The target is the NGG1p interacting factor NIF3 from Kytococcus.

Target sequence: MTTHQSSRIDTLVFTVPRDDADAVLAALFAAGAGRIGDYTECAFTVDGVGQFRPVGDADPTIGTVGEIERVEERRCEVPFTAAEKEAILAALVAAHPYEEPSFFVIANAA

Starting minibinder sequence: GRSYLSSEETFKVFSRIVEYIAERYPERLSEEQFIRLMERFYERFERNIPPEYREEFLKILPKSLKKFREKKKELSQ

Computed backbone of the complex, before any changes:
């Protein structure tokens, strides 16, 4: 039961400011993400523009409370072995410029 | 968010990441990007992990930065 789950390849999806993407990806690869067979540093990325409005007691790294911000971002999709999920997520939240990064995991049903 | 690893596991993972990047990624990251990553790790490590692991990690950071700089210099040869 746990053996087949440990070999499953799931996908981590997150966004990150464009200037920080390489460092966060490097941290994920160092933690073991991005490996499929004999290939390493596997990822799909797409550039875009993220937006947010800090409100209330927010202490934003970028922007001003009450004003909408638009940030050049990269959406990154990184494969990882499901058994390594906890280490991979720890690497993401440690390396990401935002304290609460936007991310989710796609569990591979194939 | 949530704690995904024990304190010892977290220390080992973060240390491995910093050391791995210093060895393998000097061509792919600027020194500024590497320093910013290390500062981020330190700040989050300090808030979430017992003091004895934080102090040990602080010993690793200057060594890793020195190694990163040495590897960049070697690659320029």
């Amino acid at each position: 039961m746990t053996t087949h789950q440990s070999s499953r390849i799931d996908t981590l999806v997150f966004t990150v400011p464009r200037d920080d993407a390489d460092a966060v990806l490097a941290a994920l690869f160092a933690a073991g993400a991005g490996r499929i067979g004999d290939y390493t540093e596997c990822a799909f990325t797409v550039d875009g523009v993220g937006q947010f409005r800090p409100v209330g007691d927010a202490d934003p790294t970028i922007g001003t409370v009450g004003e909408i911000e638009r940030v050049e971002e990269r959406r990154c999709e990184v494969p990882f072995t499901a058994a390594e999920k906890e280490a991979i997520l720890a690497a993401l939240v440690a390396a990401h410029p935002y304290e609460e990064p936007s991310f989710f995991v796609i569990a591979n049903a194939a | 968010g949530r704690s995904y690893l024990s304190s010892e596991e977290t220390f080992k993972v973060f240390s491995r990441i910093v050391e791995y990047i210093a060895e393998r990624y000097p061509e792919r990251l600027s020194e500024e990007q590497f320093i910013r990553l290390m500062e981020r790790f330190y700040e989050r490590f300090e808030r979430n992990i017992p003091p004895e692991y934080r102090e040990e990690f602080l010993k690793i950071l200057p060594k890793s930065l020195k190694k990163f700089r040495e590897k960049k210099k070697e690659l320029s040869q």

All structures and binding outcomes here come from computation, not from experiment.

## Candidate 1

L5Y/R24L/Q33H scores far below the starting design, our first reference. In the reference, binder Leu5 lies against target Glu86, Ala87 and Ala90, binder Gln33 hydrogen-bonds to the backbone of target Asp19, and binder Arg24 makes no stable contact. The mutant cannot be placed reliably on the target, so we cannot tell which change does the damage.

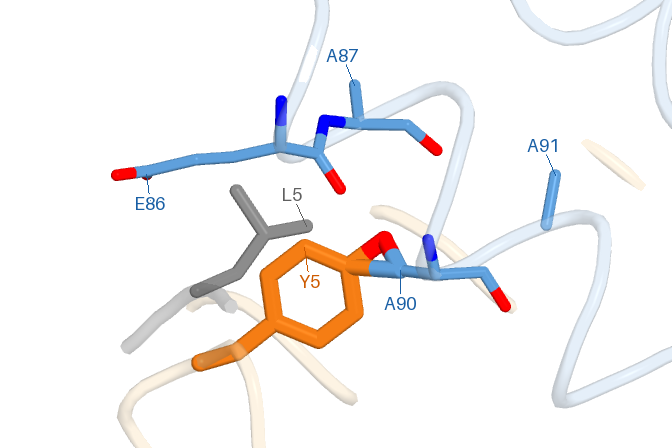
L5Y beside target Glu86, Ala87, Ala90 and Ala91, with the old side chain gray, the new one orange and target residues blue. Here and below, any dashes link polar atoms that lie close in one sampled model; the discussion ignores those that don't recur across predictions.

## Candidate 2

F14W/L37F is a poorer predicted binder than the reference. In binder helix 1, Trp14 meets target Ala94 as phenylalanine does, while Phe37 in helix 2 keeps target Ala95 and adds Ala23. However, binder Ile17 and Arg40 lose their packing with target Ala31 and Ala95, respectively. The larger rings may disturb their neighbors' fit.

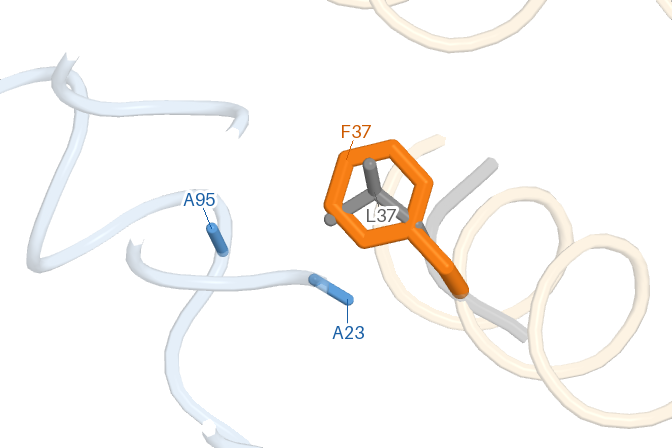
L37F with target Ala23 and Ala95.

## Candidate 3

R28K/R40A is expected to reduce affinity sharply. In the reference, the binder's loop residue Arg28 pairs with target Glu41. Binder Arg40, in helix 2, forms a salt bridge with target Asp20, hydrogen-bonds to the Ala95 backbone and lies along Ala95, His96 and Pro97. Lysine preserves a charge whereas alanine removes most of a side chain, making R40A the likelier cause, but there is no dependable model of the mutant complex.

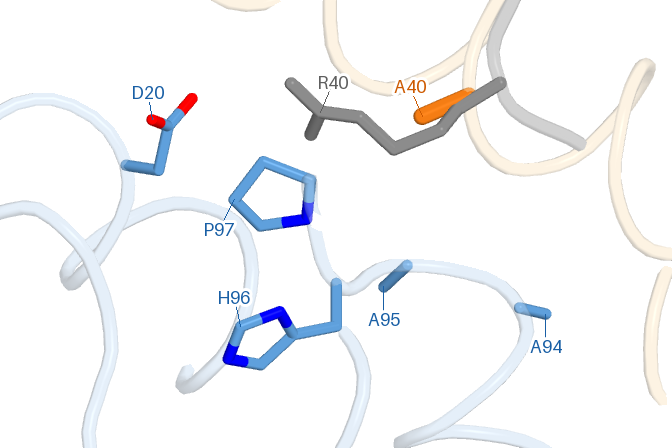
R40A, overlaid on the reference pose, with target Asp20 and Ala94 through Pro97.

## Candidate 4

With F41L alone, predicted affinity increases greatly, and this candidate becomes the reference. Binder Phe41, in helix 2, touches target Ala94 and Ala95; leucine keeps only Ala94. Elsewhere, binder Tyr4 gains target Ala90 and binder Arg16 gains a hydrogen bond to the target's Ala30 backbone, although Ile17 and Arg40 of the binder lose some packing. A smaller side chain plausibly lets the binder settle better on this alanine-rich surface.

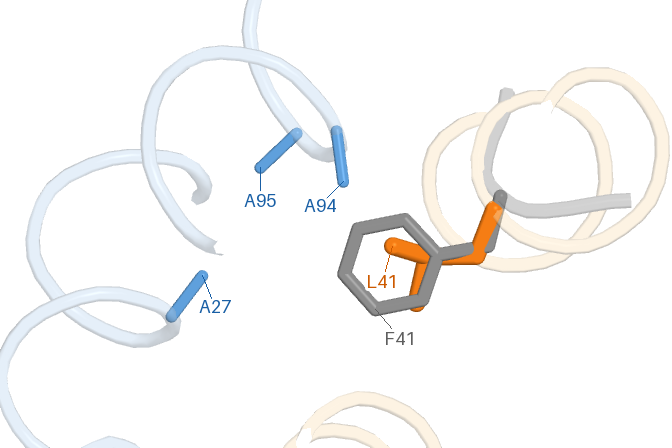
F41L with target Ala27, Ala94 and Ala95.

## Candidate 5

Y25E/L41F/K66Y is predicted to be very harmful. The binder's loop residue Tyr25 rests on target Ala26 and hydrogen-bonds to Glu41; glutamate instead brings two negative charges together. L41F undoes the previous gain, and the new contacts of binder Tyr4 and Arg16 vanish. Binder position 66, in helix 3, stays off the target, so repulsion and reversion probably share the blame.

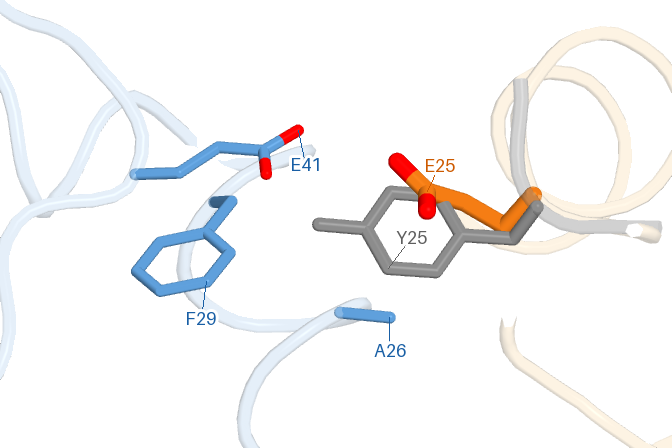
Y25E with target Ala26, Phe29 and Glu41.

## Candidate 6

R16I/R28F scores far below the reference. Binder Arg16, in helix 1, hydrogen-bonds to the backbone of target Ala30 and Ala31, which an isoleucine side chain cannot do; Ile16 only grazes Ala30. Binder Phe28 gives up the salt bridge to target Glu41. Extra packing appears elsewhere but apparently cannot replace these polar interactions.

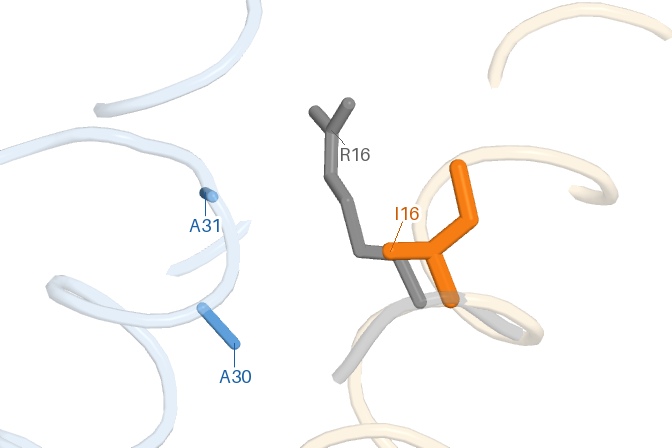
R16I with target Ala30 and Ala31.

## Candidate 7

Predicted affinity decreases steeply with F14W/R36E. Binder Trp14 again keeps the contact with target Ala94. In helix 2, binder Arg36 only brushes target Asp20, but glutamate puts a like charge beside that acid. Repulsion is a reasonable explanation even at so marginal a contact, though the tryptophan may contribute.

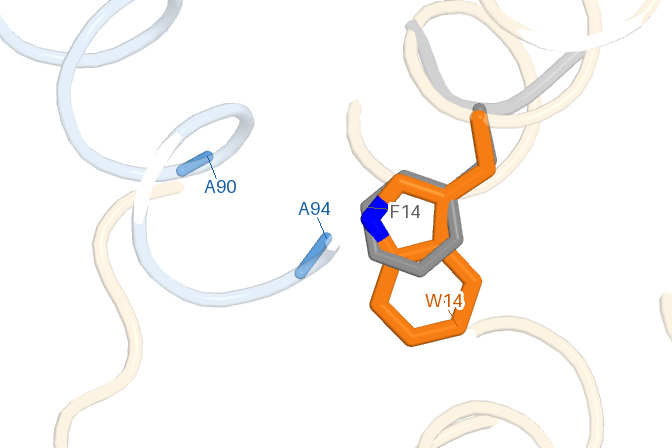
F14W with target Ala90 and Ala94.

## Candidate 8

L5P/V13A/R16Y is a much poorer predicted binder. Binder Pro5 loses leucine's hold on target Glu86, Ala87 and Ala90, and the adjacent binder Tyr4 lets go of target Glu86, Leu89 and Ala90. In binder helix 1, Ala13 loses valine's faint contacts and Tyr16 lacks arginine's backbone hydrogen bonds. Release of the N-terminal loop probably explains part of the drop.

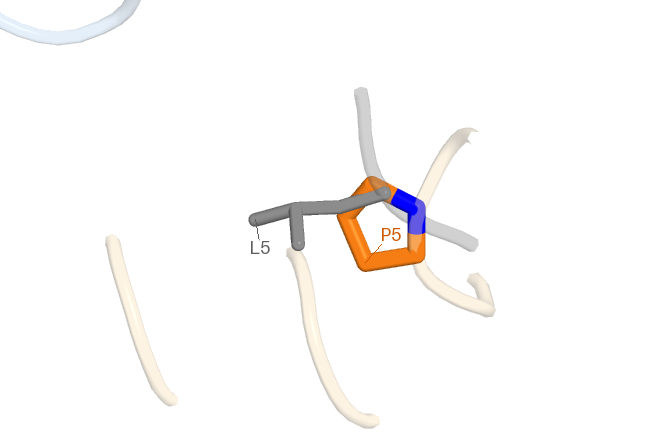
L5P, with the earlier binder overlaid on the new pose and no target residue near enough to draw.

## Candidate 9

Y20I/R40Q/R47Q is expected to reduce affinity substantially. Binder Ile20 still covers target Ala30. In helix 2, binder Gln40 hydrogen-bonds to the target backbone but loses the salt bridge to Asp20, and binder Gln47 scarcely reaches target Glu99, arginine's partner. This suggests that neutral hydrogen bonding is a poor substitute for positive charge near these acids.

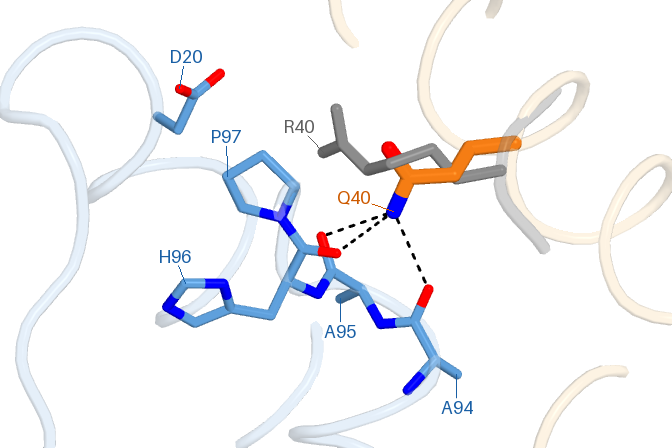
R40Q with target Asp20 and Ala94 through Pro97.

## Candidate 10

R44K is predicted to be harmless, scoring about level with the reference, and is not carried forward. Binder Arg44, in helix 2, hydrogen-bonds to the backbone of target Val93, Ala94 and His96. Lysine instead leans on Val93 and Ala94 and forms a salt bridge with target Glu99. One set of polar interactions seems to offset the other.

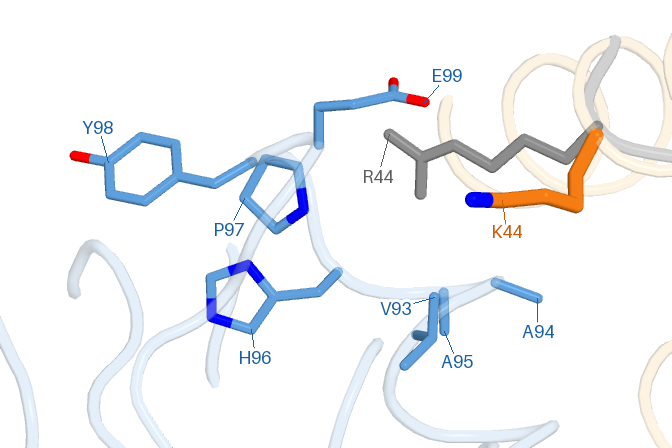
R44K with target Val93 through Glu99.

## Candidate 11

Y20L/R44V scores far below the reference. No reliable complex emerges, so we can reason only from the old contacts. Binder Tyr20 covers target Ala30, which leucine might also do, but a short, nonpolar valine cannot supply the hydrogen bonds of binder Arg44. R44V is the stronger suspect, although it is not tested alone.

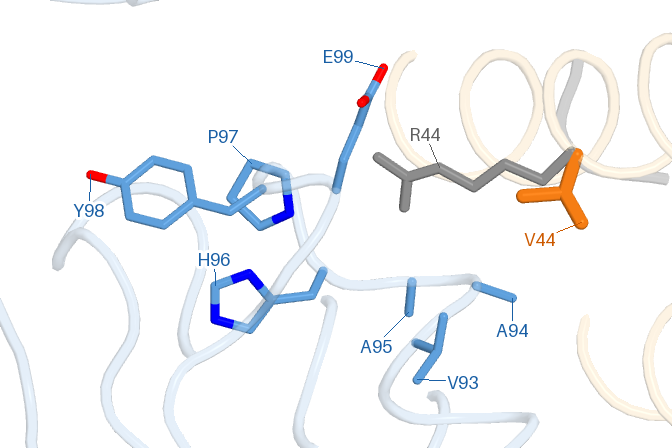
R44V with target Val93 through Glu99.

## Candidate 12

L5Y/V13Y is predicted to be strongly harmful. Binder Leu5 spans target Glu86, Ala87 and Ala90, and binder Val13 lightly touches target Ala31, Ala87 and Ala91; both tyrosines settle on Ala87 alone. Binder Tyr4 also loses target Glu86 and Leu89, and binder Ile17 loses target Ala91. The pair of rings may be too bulky here.

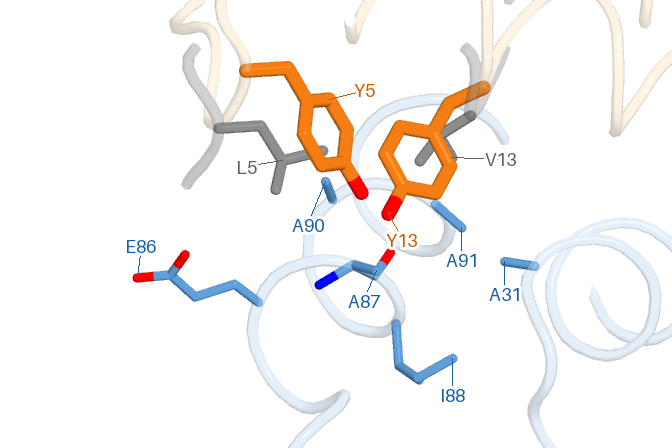
V13Y and L5Y with target residues including Ala31, Glu86, Ala87, Ala90 and Ala91.

## Candidate 13

V13L/F57M is expected to enhance affinity, and both mutations enter the reference. Where valine hardly reaches, binder Leu13 sits against target Ala31, Ala87, Ala90 and Ala91. Binder position 57, in helix 3, has no stable target contact before or after, so better filling by leucine is the likelier cause. The gain comes despite some losses, including the salt bridge from binder Arg40 to target Asp20.

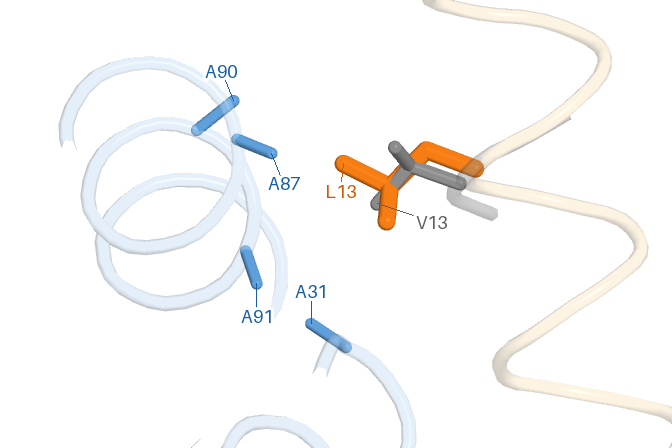
V13L with target Ala31, Ala87, Ala90 and Ala91.

## Candidate 14

With L5F/I21L, predicted affinity decreases. Binder Phe5 retains leucine's partners, but its neighbor Tyr4 loses target Glu86, Leu89 and Ala90. In helix 1, binder Leu21 keeps target Ala26 and trades Ala27 for Ala30. As in candidate 12, a ring at position 5 accompanies poorer Tyr4 packing, which may explain the result.

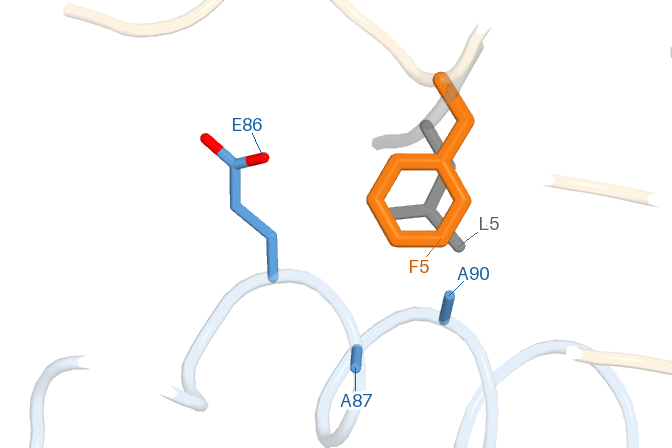
L5F with target Glu86, Ala87 and Ala90.

## Candidate 15

R16Q/Y20E/F45Y leaves predicted affinity about unchanged, and the reference stays. Binder Gln16 preserves the hydrogen bond to the backbone of target Ala30, though not Ala31, and binder Glu20 still touches Ala30. In helix 2, binder Tyr45 loses phenylalanine's contact with target Ala94. Gains and losses elsewhere appear to balance, and a neutral hydrogen-bond donor may suffice at position 16.

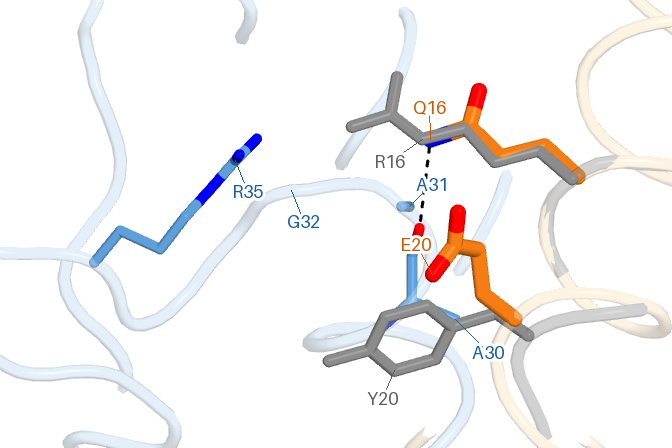
R16Q and Y20E with target Ala30, Ala31, Gly32 and Arg35.

## Candidate 16

R16F/R40I/R47H is a far poorer predicted binder. Binder Phe16 still touches target Ala30, and binder Ile40 target Ala95 and Pro97, but neither keeps arginine's hydrogen bonding to the backbone. Binder His47 loses the salt bridge to target Glu99, and the binder's N-terminal loop sheds contacts too. Packing alone seems insufficient across these positions.

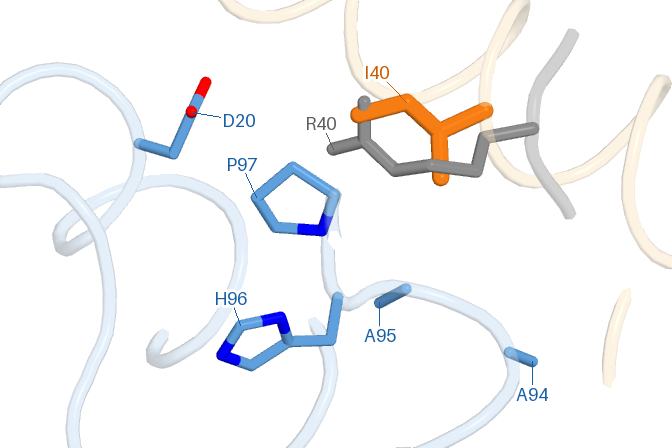
R40I with target Asp20 and Ala94 through Pro97.

## Candidate 17

R44K/F45M/E46K scores above the reference and replaces it. Binder Lys44 hydrogen-bonds to the backbone of target Val93, His96 and Tyr98, giving up arginine's bonds to Ala94 and Pro97 and its salt bridge to Glu99. Binder Met45 keeps target Ala94, binder position 46 remains out of contact, and binder Arg40 regains target Asp20. Since R44K alone is neutral in candidate 10, the benefit may depend on its companions or the changed background.

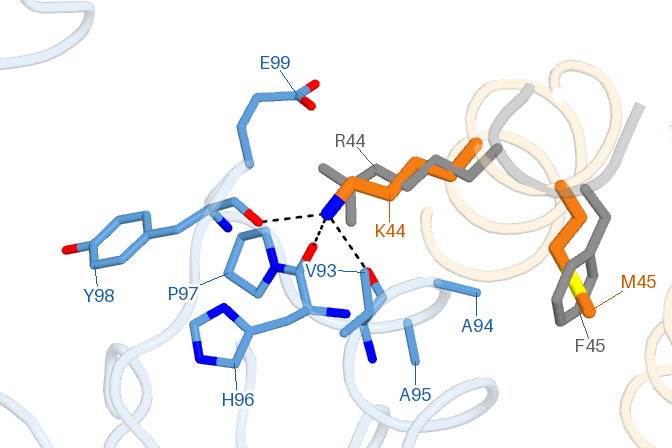
R44K and F45M with target Val93 through Glu99.

## Candidate 18

I21A/R69K/S76A scores about the same as the reference and is not kept. Binder Ile21 rests on target Ala26 and Ala27, whereas alanine just skims Ala26; both helix 3 mutations lie away from the interface. Binder Tyr25 and Arg28 lose their polar links to target Glu41, but binder Tyr20 picks up a hydrogen bond to it and touches target Phe29, perhaps compensating.

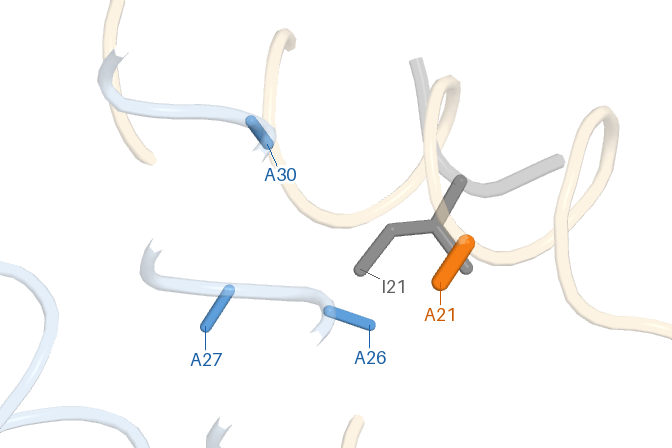
I21A with target Ala26, Ala27 and Ala30.

## What the predictions favor

The best design is candidate 17, which carries V13L/F41L/R44K/F45M/E46K/F57M and is a far better predicted binder than the start.

Final sequence: GRSYLSSEETFKLFSRIVEYIAERYPERLSEEQFIRLMERLYEKMKRNIPPEYREEMLKILPKSLKKFREKKKELSQ

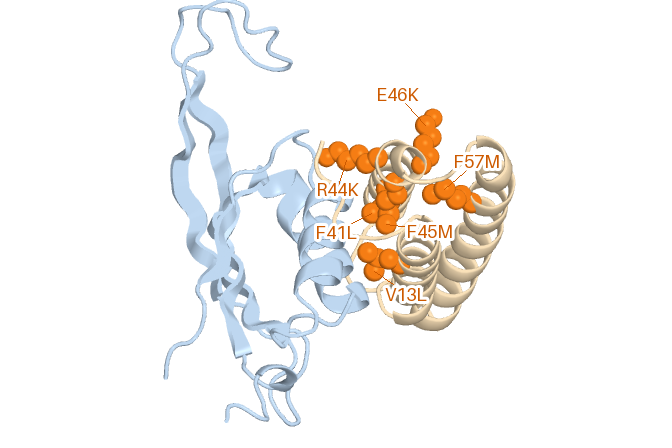
The final complex, with the target pale blue, the binder pale orange and side chains that differ from the start as orange spheres.

Against the target's alanine-rich helices, the predictions favor medium-sized aliphatic side chains: leucine at binder positions 5, 13, 37 and 41, alongside Ile17, with Tyr4 seated on target Glu86, Leu89 and Ala90. Only the benefit of Leu41 is isolated by a single mutation.

Around this core, they favor hydrogen-bond donors that reach the target backbone: arginine or glutamine at binder position 16, arginine at 40, and lysine or arginine at 44. Binder Arg40, Arg28 and Arg47 complement target Asp20, Glu41 and Glu99, respectively, with binder Tyr25 also engaging Glu41, although individual salt bridges can come and go. Binder positions 20, 21 and 45 appear more tolerant.

The predictions argue, mostly through combined mutations, against aromatic rings at binder positions 5, 13, 37 and 41, proline at 5, acids at 25 and 36, and nonpolar replacements for the donors at 16, 40 and 44.